Client: A lone phenylalanine sits among the valines of this site. What protein does it belong to, and what are we pairing with it?

Consultant: The target is a phage gp6-like head-tail connector protein from Sphingomonadaceae, possibly a single domain of it. The binder is a nanobody.

Client: Then here is the target sequence: MPEPITLAEAKAHCRVLDDSEDSLFPGWIAAAREVVENFTGHILAPREVTQTFDDFGRVELRAWPIAADAVFVVSYTDPAGVDHVVGDARLISGVRPARLRPAFGAAWPMPLYSPGAVSVTVTAGYATPADVPQSLKQAMLLLIGHYFANRDAVITGTISGELPLGVEALCRPYRMVWIA

And the starting nanobody: QVQLQESGGGLVQAGGSLRLSCAASGHISSINVMGWFRQAPGKEREFVGAILRLGGFTSYADSVKDRFTISRDNAKNTVYLEMNNLKPEDTAVYYCAAGRPGDGPWYDSDNYDYWGQGTQVTVSS

This is the structural model for those sequences.
């Protein structure tokens, strides 16, 4: 899946005009994405995410964002050990966390009494780089610029663990409060 | 409408291996599961195995468990059946199937809406 920031965009930000450092930028782009993802809890490059549950009691998905029309699959094992797909589950994704409900007028089926008897897989994250909020892209660019400017420290393993100024401010509006 | 095209069948000696492919085209967003069934001469069609469209979770018939592996390539919308240690009793026409089986079990052929033409696998002694 494509990164939110292209090689060309990263190089333009760092004012690199040739290809002499092209081998380093993919790593910096991926690292910047992971930092922003970890800080915000948002998935910036879309991917399949699987989450298991012991039953259907509270099916709340940790992944975010999840589009209203996201593709998802719900499966479970019944008490006889038979695998099933739930065809009609409804995705509620307007407010985090995204949730699943049974079809209108239906009840959830009965799963096997065992850990992980229910499984949900969903495609999560911003669908394209254009969908990623510009402030999060800018946070990635600041991180990439930081890695570029300090590449000797990165090579020697002596990088500060603190986020550069501005990165936290750009990410803060997207940072979730997770209440379990 | 989803179209399924199997390939990879043929004649193989017992103990050998084959890889079947099933390429899906058309309205693939309407399917949740893809699977393989087989029908030997004079027998009813039987479930071989299936894979979820998302997440890659698989389920297999007991008769092929540990010898057959189902995998998928999302970029090509293709599902594979890798058959190892083939036996003469594996001789059959192998059908690719796809569907939205609702709340029904994966082994029930009635839960699959789309079917391929079938590809012959023959295992000689």
């Amino acid at each position: 899946m494509p990164e939110p920031i292209t090689l060309a965009e990263a190089k333009a930000h760092c004012r690199v005009l040739d290809d002499s450092e092209d081998s380093l930028f993919p790593g910096w782009i991926a690292a910047a994405r992971e930092v922003v993802e970890n800080f915000t809890g948002h998935i910036l490059a879309p991917r399949e995410v699987t989450q298991t549950f012991d039953d259907f009691g509270r099916v709340e998905l940790r992944a975010w964002p999840i589009a209203a029309d996201a593709v998802f699959v719900v499966s479970y094992t019944d008490p006889a050990g038979v695998d099933h797909v739930v065809g009609d589950a409804r995705l509620i994704s307007g407010v985090r966390p995204a949730r699943l409900r049974p079809a209108f007028g239906a009840a959830w089926p009965m799963p096997l009494y065992s850990p992980g008897a229910v499984s949900v897989t969903v495609t999560a994250g911003y669908a394209t780089p254009a969908d990623v909020p510009q402030s999060l892209k800018q946070a990635m660019l600041l991180l990439i610029g930081h890695y570029f400017a300090n590449r000797d420290a990165v090579i020697t393993g002596t990088i500060s663990g603190e986020l550069p100024l501005g990165v936290e401010a750009l990410c803060r509006p997207y940072r979730m409060v997770w209440i379990a | 409408q989803v179209q399924l095209q199997e390939s990879g069948g043929g004649l193989v000696q017992a103990g050998g291996s084959l890889r079947l492919s099933c390429a899906a085209s058309g309205h693939i967003s309407s399917i949740n599961v893809m699977g393989w069934f087989r029908q030997a001469p004079g027998k009813e069609r039987e479930f071989v195995g299936a894979i979820l469209r998302l997440g890659g979770f698989t389920s297999y018939a007991d008769s092929v468990k540990d010898r057959f592996t189902i995998s998928r390539d999302n970029a090509k919308n293709t599902v594979y059946l890798e058959m190892n240690n083939l036996k003469p009793e594996d001789t059959a026409v192998y059908y690719c199937a796809a569907g939205r089986p609702g709340d029904g079990p994966w082994y029930d052929s009635d839960n699959y809406d789309y079917w391929g033409q079938g590809t012959q696998v023959t295992v000689s002694s």

Consultant: Numbering runs sequentially along each chain, with no antibody scheme. Every structure and every gain or loss in binding here is computed, and none is confirmed by measurement. Each variant is compared with the working design, the best so far.

Client: Any binding penalty from P105G?

Consultant: Yes, a penalty is predicted. P105, in the nanobody's CDR3, rests against target H84, and with glycine the complex cannot be placed reliably. Proline supplies both a nonpolar ring and a stiff backbone, so the loop probably misses one or both.

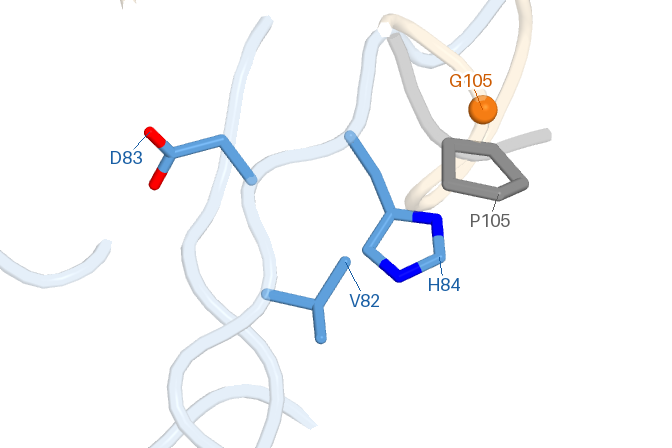
P105G laid onto the earlier pose near target V82, D83 and H84, with the old side chain gray, the new one orange and target residues blue. Only one of the repeated predictions is pictured each time, with dashes for its possible hydrogen bonds; the text counts only contacts that most of the models share.

Client: Is the G55A variant predicted to bind the target more strongly?

Consultant: No, it appears to bind more weakly. G55 in CDR2 hydrogen-bonds through its backbone to target E48, while the alanine variant has no dependable pose. Even a methyl group may crowd this spot or disfavor the backbone shape glycine allows.

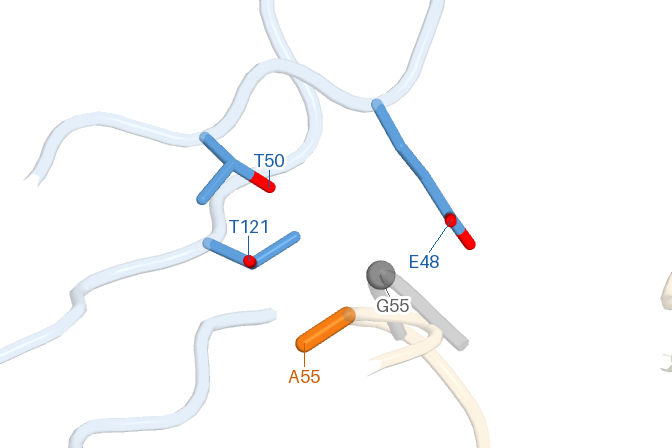
G55A beside target E48, T50 and T121.

Client: Say what L54T does to the interaction with the target.

Consultant: It loosens the predicted interaction. L54 in CDR2 lies against target E48, V71, F72, V73 and T121, a largely nonpolar patch. Threonine leaves the binding geometry uncertain, and is plausibly too short and polar to cover that surface.

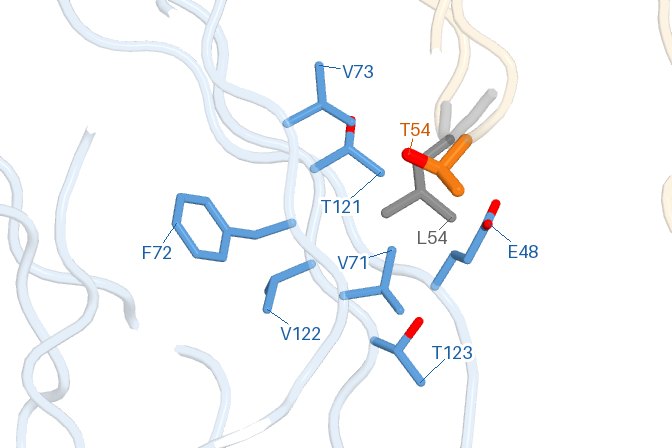
L54T at the target patch around E48, V71, F72, V73 and T121.

Client: Might the D103W variant be expected to bind the target more poorly?

Consultant: Yes, poorer binding is expected. D103 in CDR3 hydrogen-bonds to the backbone of target G87, in a loop. Tryptophan cannot accept a hydrogen bond as a carboxylate does, and is far bulkier. Either could matter, but no clear pose emerges to settle it.

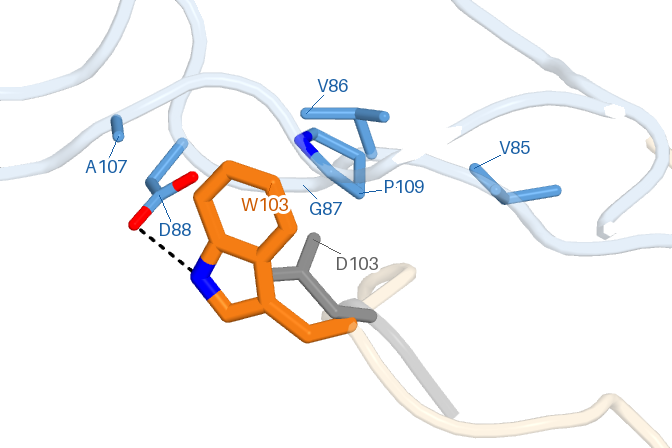
D103W near target V85, V86, G87 and D88.

Client: Any binding penalty from G102F?

Consultant: None; the prediction is a bonus. G102 in CDR3 only grazes target V85 and G87, whereas phenylalanine packs against V85 and makes a backbone-to-backbone hydrogen bond with G87. Nearby, the nanobody's G104 and W106 gain hydrogen bonds to the backbones of target V85 and H84, respectively. Covering the valine seems to seat the loop along the target's strand. G102F enters the working design.

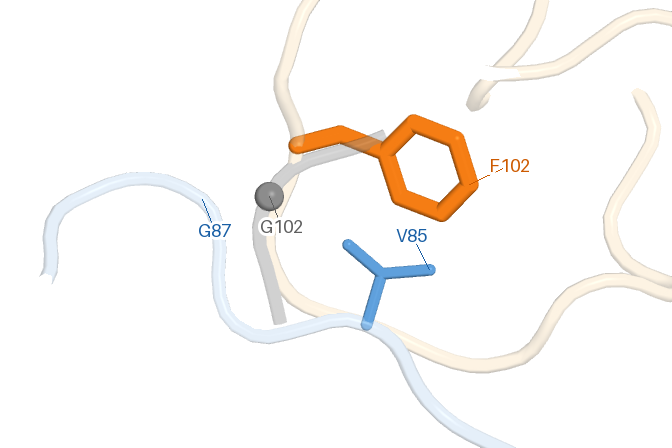
G102F with target V85 and G87.

Client: Is the L54V variant predicted to bind the target more strongly?

Consultant: No, it appears to bind much more weakly. Leucine's fit against target V71, F72 and V73 gives way to an unresolved pose. Valine is nonpolar too, so greasiness alone seems insufficient. Like threonine, it branches close to the backbone and probably lacks the reach.

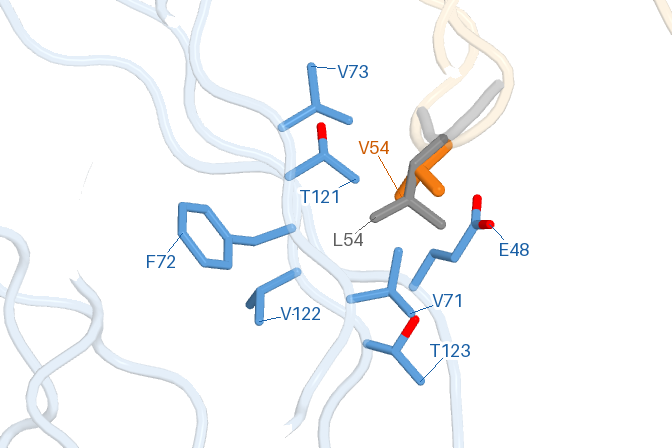
L54V facing target V71, F72, V73 and their neighbors.

Client: Say what N32G does to the interaction with the target.

Consultant: It loosens it in the prediction. N32 in CDR1 merely brushes target V73 and V85, and glycine makes no lasting contact. So small a change in contacts hardly explains the loss; asparagine may help support the nanobody's own loops.

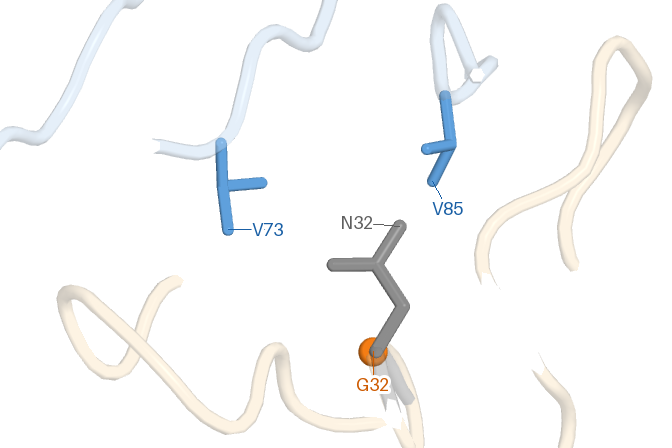
N32G near target V73 and V85.

Client: Might the P105R variant be expected to bind the target more poorly?

Consultant: Yes, far poorer binding is expected. Arginine replaces the compact ring lying on target H84 with a long, charged chain, and no trustworthy pose results. Since both glycine and arginine fare worse, proline's shape or rigidity is probably what counts.

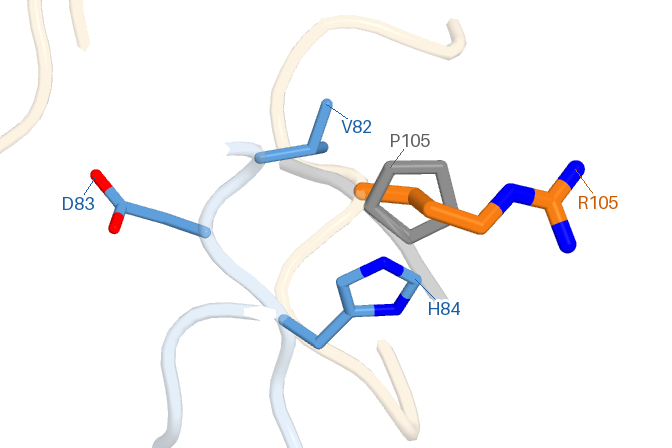
P105R laid onto the earlier pose beside target V82, D83 and H84.

Client: Any binding penalty from G104F?

Consultant: Yes, a large one is predicted. G104 in CDR3 pairs its backbone with that of target V85, and the phenylalanine variant finds no settled placement. The same substitution helps at 102, but here the close approach of the backbones may leave no room for a ring.

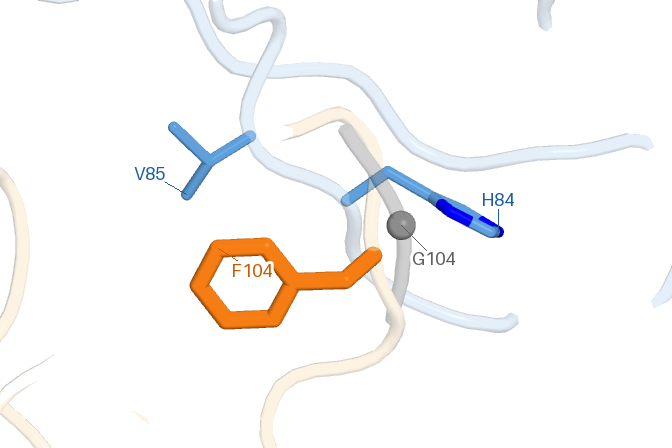
G104F beside target H84 and V85.

Client: Is the L54G variant predicted to bind the target more strongly?

Consultant: No, it appears far weaker. Glycine removes the whole side chain that covers the patch around target F72, and the docking becomes uncertain. That supports reading position 54 as a nonpolar anchor.

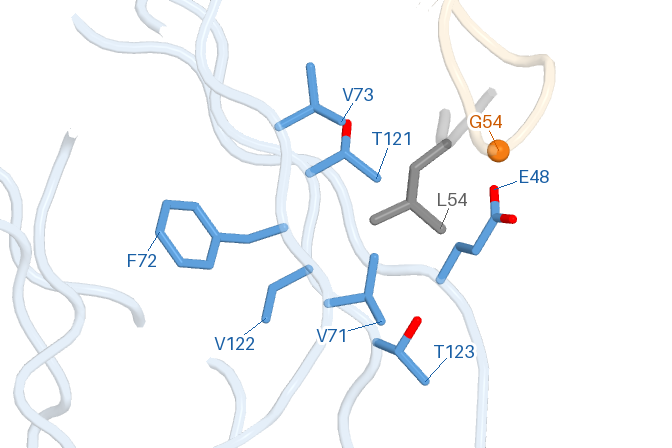
L54G laid onto the earlier pose at target V71, F72, V73 and their neighbors.

Client: Say what G55K/G104D does to the interaction with the target.

Consultant: It loosens the modelled interaction greatly. Both glycines bond through their backbones, G55 to target E48 and G104 to target V85, and the variant has no credible pose. Lysine might seem a natural partner for E48, but any such attraction is not enough here. The loss cannot be divided between the substitutions.

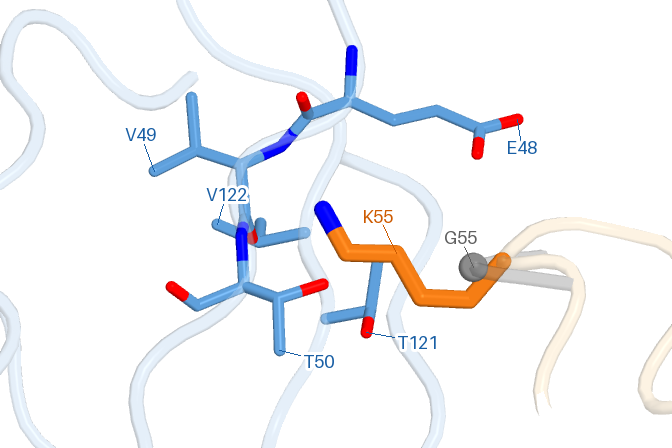
G55K, from G55K/G104D, laid onto the earlier pose near target E48, T50 and T121.

Client: Might the W106Y variant be expected to bind the target more poorly?

Consultant: No; it should bind far better, by prediction. W106 in CDR3 lies on target D83, H84 and V85, with hydrogen bonds to the backbones of D83 and H84. Tyrosine keeps that packing and the D83 bond, gives up the H84 bond, and both touches and hydrogen-bonds to target S75.

CDR2 adjusts too: the nanobody's R53 meets target V71, and its F57 moves from target T50 and S119 to S75 and D83. The smaller ring may let both loops settle better. W106Y is carried forward.

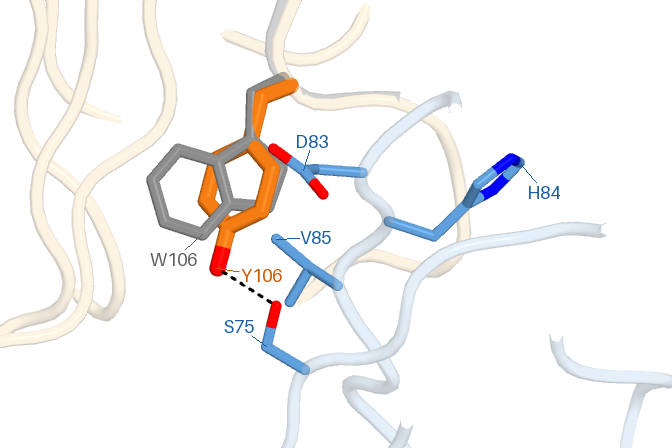
W106Y among target S75, D83, H84 and V85.

Client: Any binding penalty from G55H/F102M?

Consultant: Yes, a heavy predicted penalty. In the working design, G55 bonds to target E48, while F102 covers target V85 and bonds to G87. With both replaced, the pose is unreliable. Crowding at 55 would fit the earlier variants, but losing the ring at 102 could contribute too.

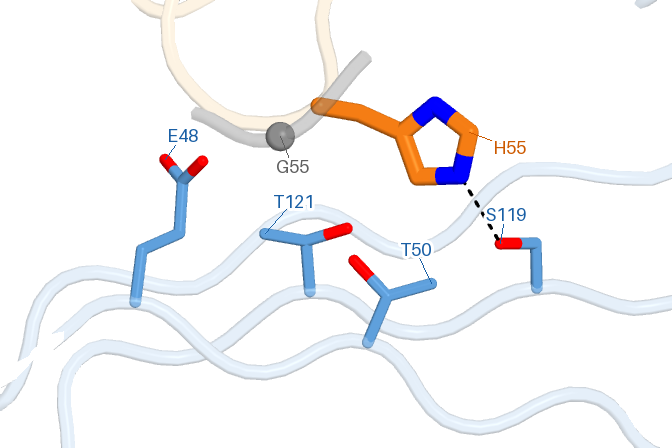
G55H, from G55H/F102M, near target E48, T50, S119 and T121.

Client: Is the F57P variant predicted to bind the target more strongly?

Consultant: No, it appears comparable. F57 in CDR2 touches target S75 and D83, while proline keeps only S75. The nanobody also loses L54's contact with target V73 and G55's bond to target E48. Why that costs nothing evident is unclear, though it suggests glycine's value at 55 goes beyond the bond. The working design keeps F57.

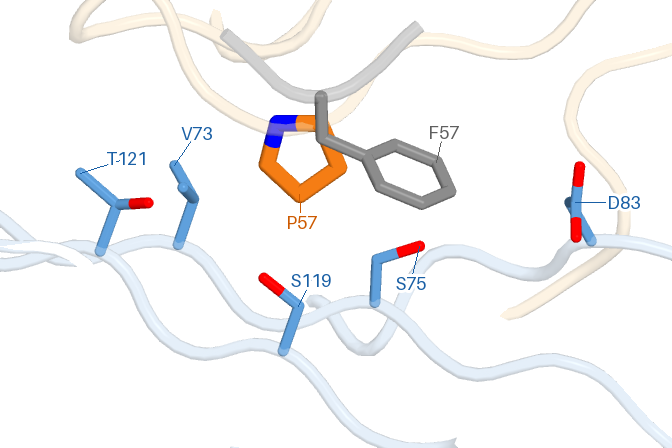
F57P near target V73, S75 and D83.

Client: Say what L54M/Y106I does to the interaction with the target.

Consultant: It tightens the predicted interaction. Methionine retains leucine's contacts with target E48, V71, F72, V73, T121 and V122, and extends to T123, as suits a longer, flexible chain. Isoleucine lets go of target S75 and H84, but still packs against D83 and V85 and keeps the backbone bond to D83.

Neither substitution can be credited alone, although an aromatic ring and the S75 bond seem dispensable in this combination. Both join the working design.

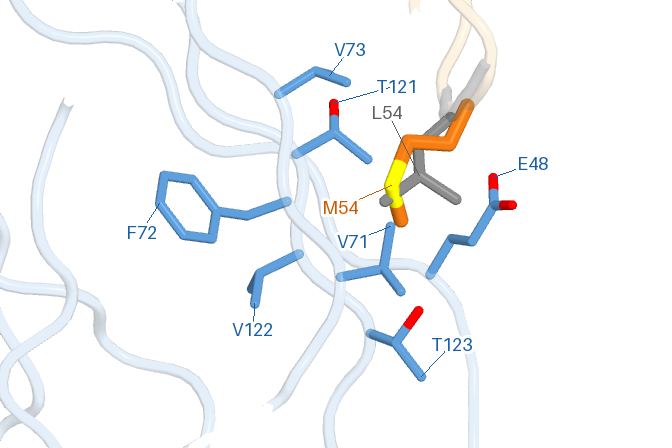
L54M, from L54M/Y106I, against target V71, F72, V73, T121, V122 and T123.

Client: Might the G104R variant be expected to bind the target more poorly?

Consultant: Yes, poorer binding is expected. Glycine's backbone bond to target V85 disappears, and arginine only skims H84 and V85. The nanobody's D103 loses its bond to target G87, and R53 leaves target V73. New contacts, from L52 to target V85 and P105 to target V82, do not appear to compensate. A side chain at 104 probably pushes the loop off the strand.

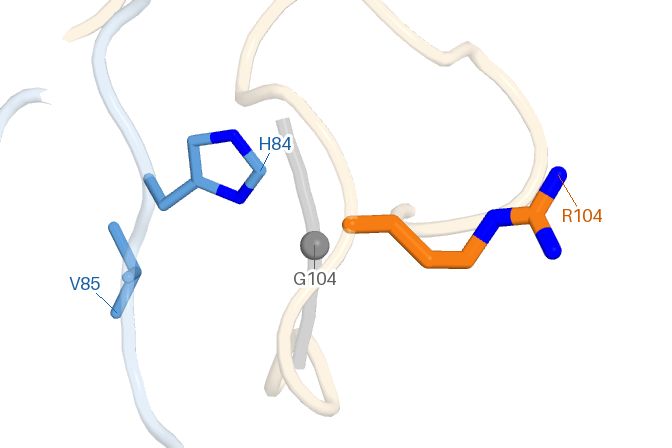
G104R beside target H84 and V85.

Client: Any binding penalty from M54N?

Consultant: Yes, a severe one is predicted. Asparagine keeps target E48 and T121 but abandons V71, F72, V73, V122 and T123. Elsewhere, the nanobody's R53, G55 and P101 lose their contacts with target V73, E48 and G87, respectively. A short polar amide seems a poor match for this patch, and the effect spreads into CDR3.

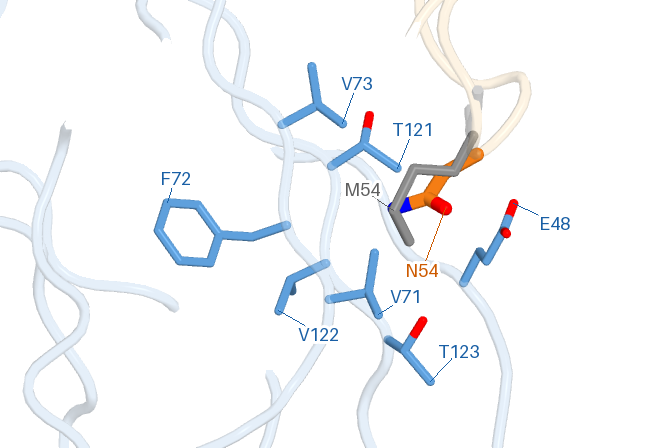
M54N with target E48, T121 and the surface around F72.

Client: Which design comes out best overall?

Consultant: The one carrying L54M/G102F/W106I relative to the start. It is predicted to bind far better than the starting nanobody, and its interface is modelled with confidence. Its sequence is: QVQLQESGGGLVQAGGSLRLSCAASGHISSINVMGWFRQAPGKEREFVGAILRMGGFTSYADSVKDRFTISRDNAKNTVYLEMNNLKPEDTAVYYCAAGRPFDGPIYDSDNYDYWGQGTQVTVSS

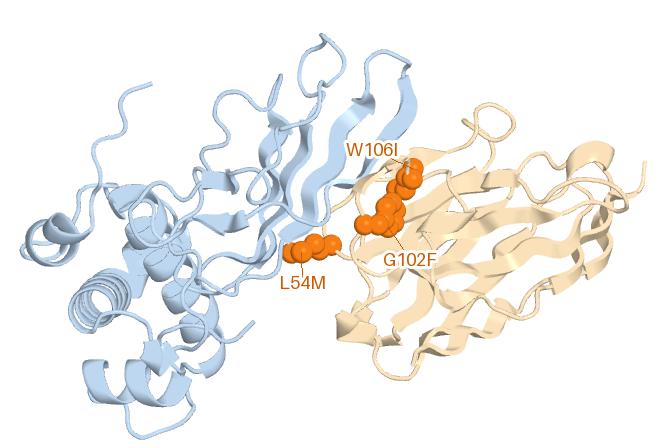
The final complex, with the target pale blue, the nanobody pale orange and the side chains changed by L54M/G102F/W106I as orange spheres.

Client: So what does this target want from a binder?

Consultant: The predictions favor gripping two neighboring regions. One is the patch around target V71, F72 and V73, best covered by a long nonpolar side chain at binder position 54, methionine or leucine. Next door, at 55, they favor glycine, close to target E48.

The other is the stretch from target V82 to G87, where CDR3 lies backbone against backbone. There they favor phenylalanine at 102 over target V85, aspartate at 103 despite the like charge of target D88 nearby, glycine at 104, and proline at 105 against target H84. At 106 they prefer something smaller than tryptophan: tyrosine, or isoleucine when paired with M54. Position 57 accepts proline as well as phenylalanine, while N32 is worth keeping despite its faint contact.

They argue against short or polar residues at 54, tryptophan at 103, replacing the proline at 105, and adding side chains at 55 or 104, where the backbone itself meets the target.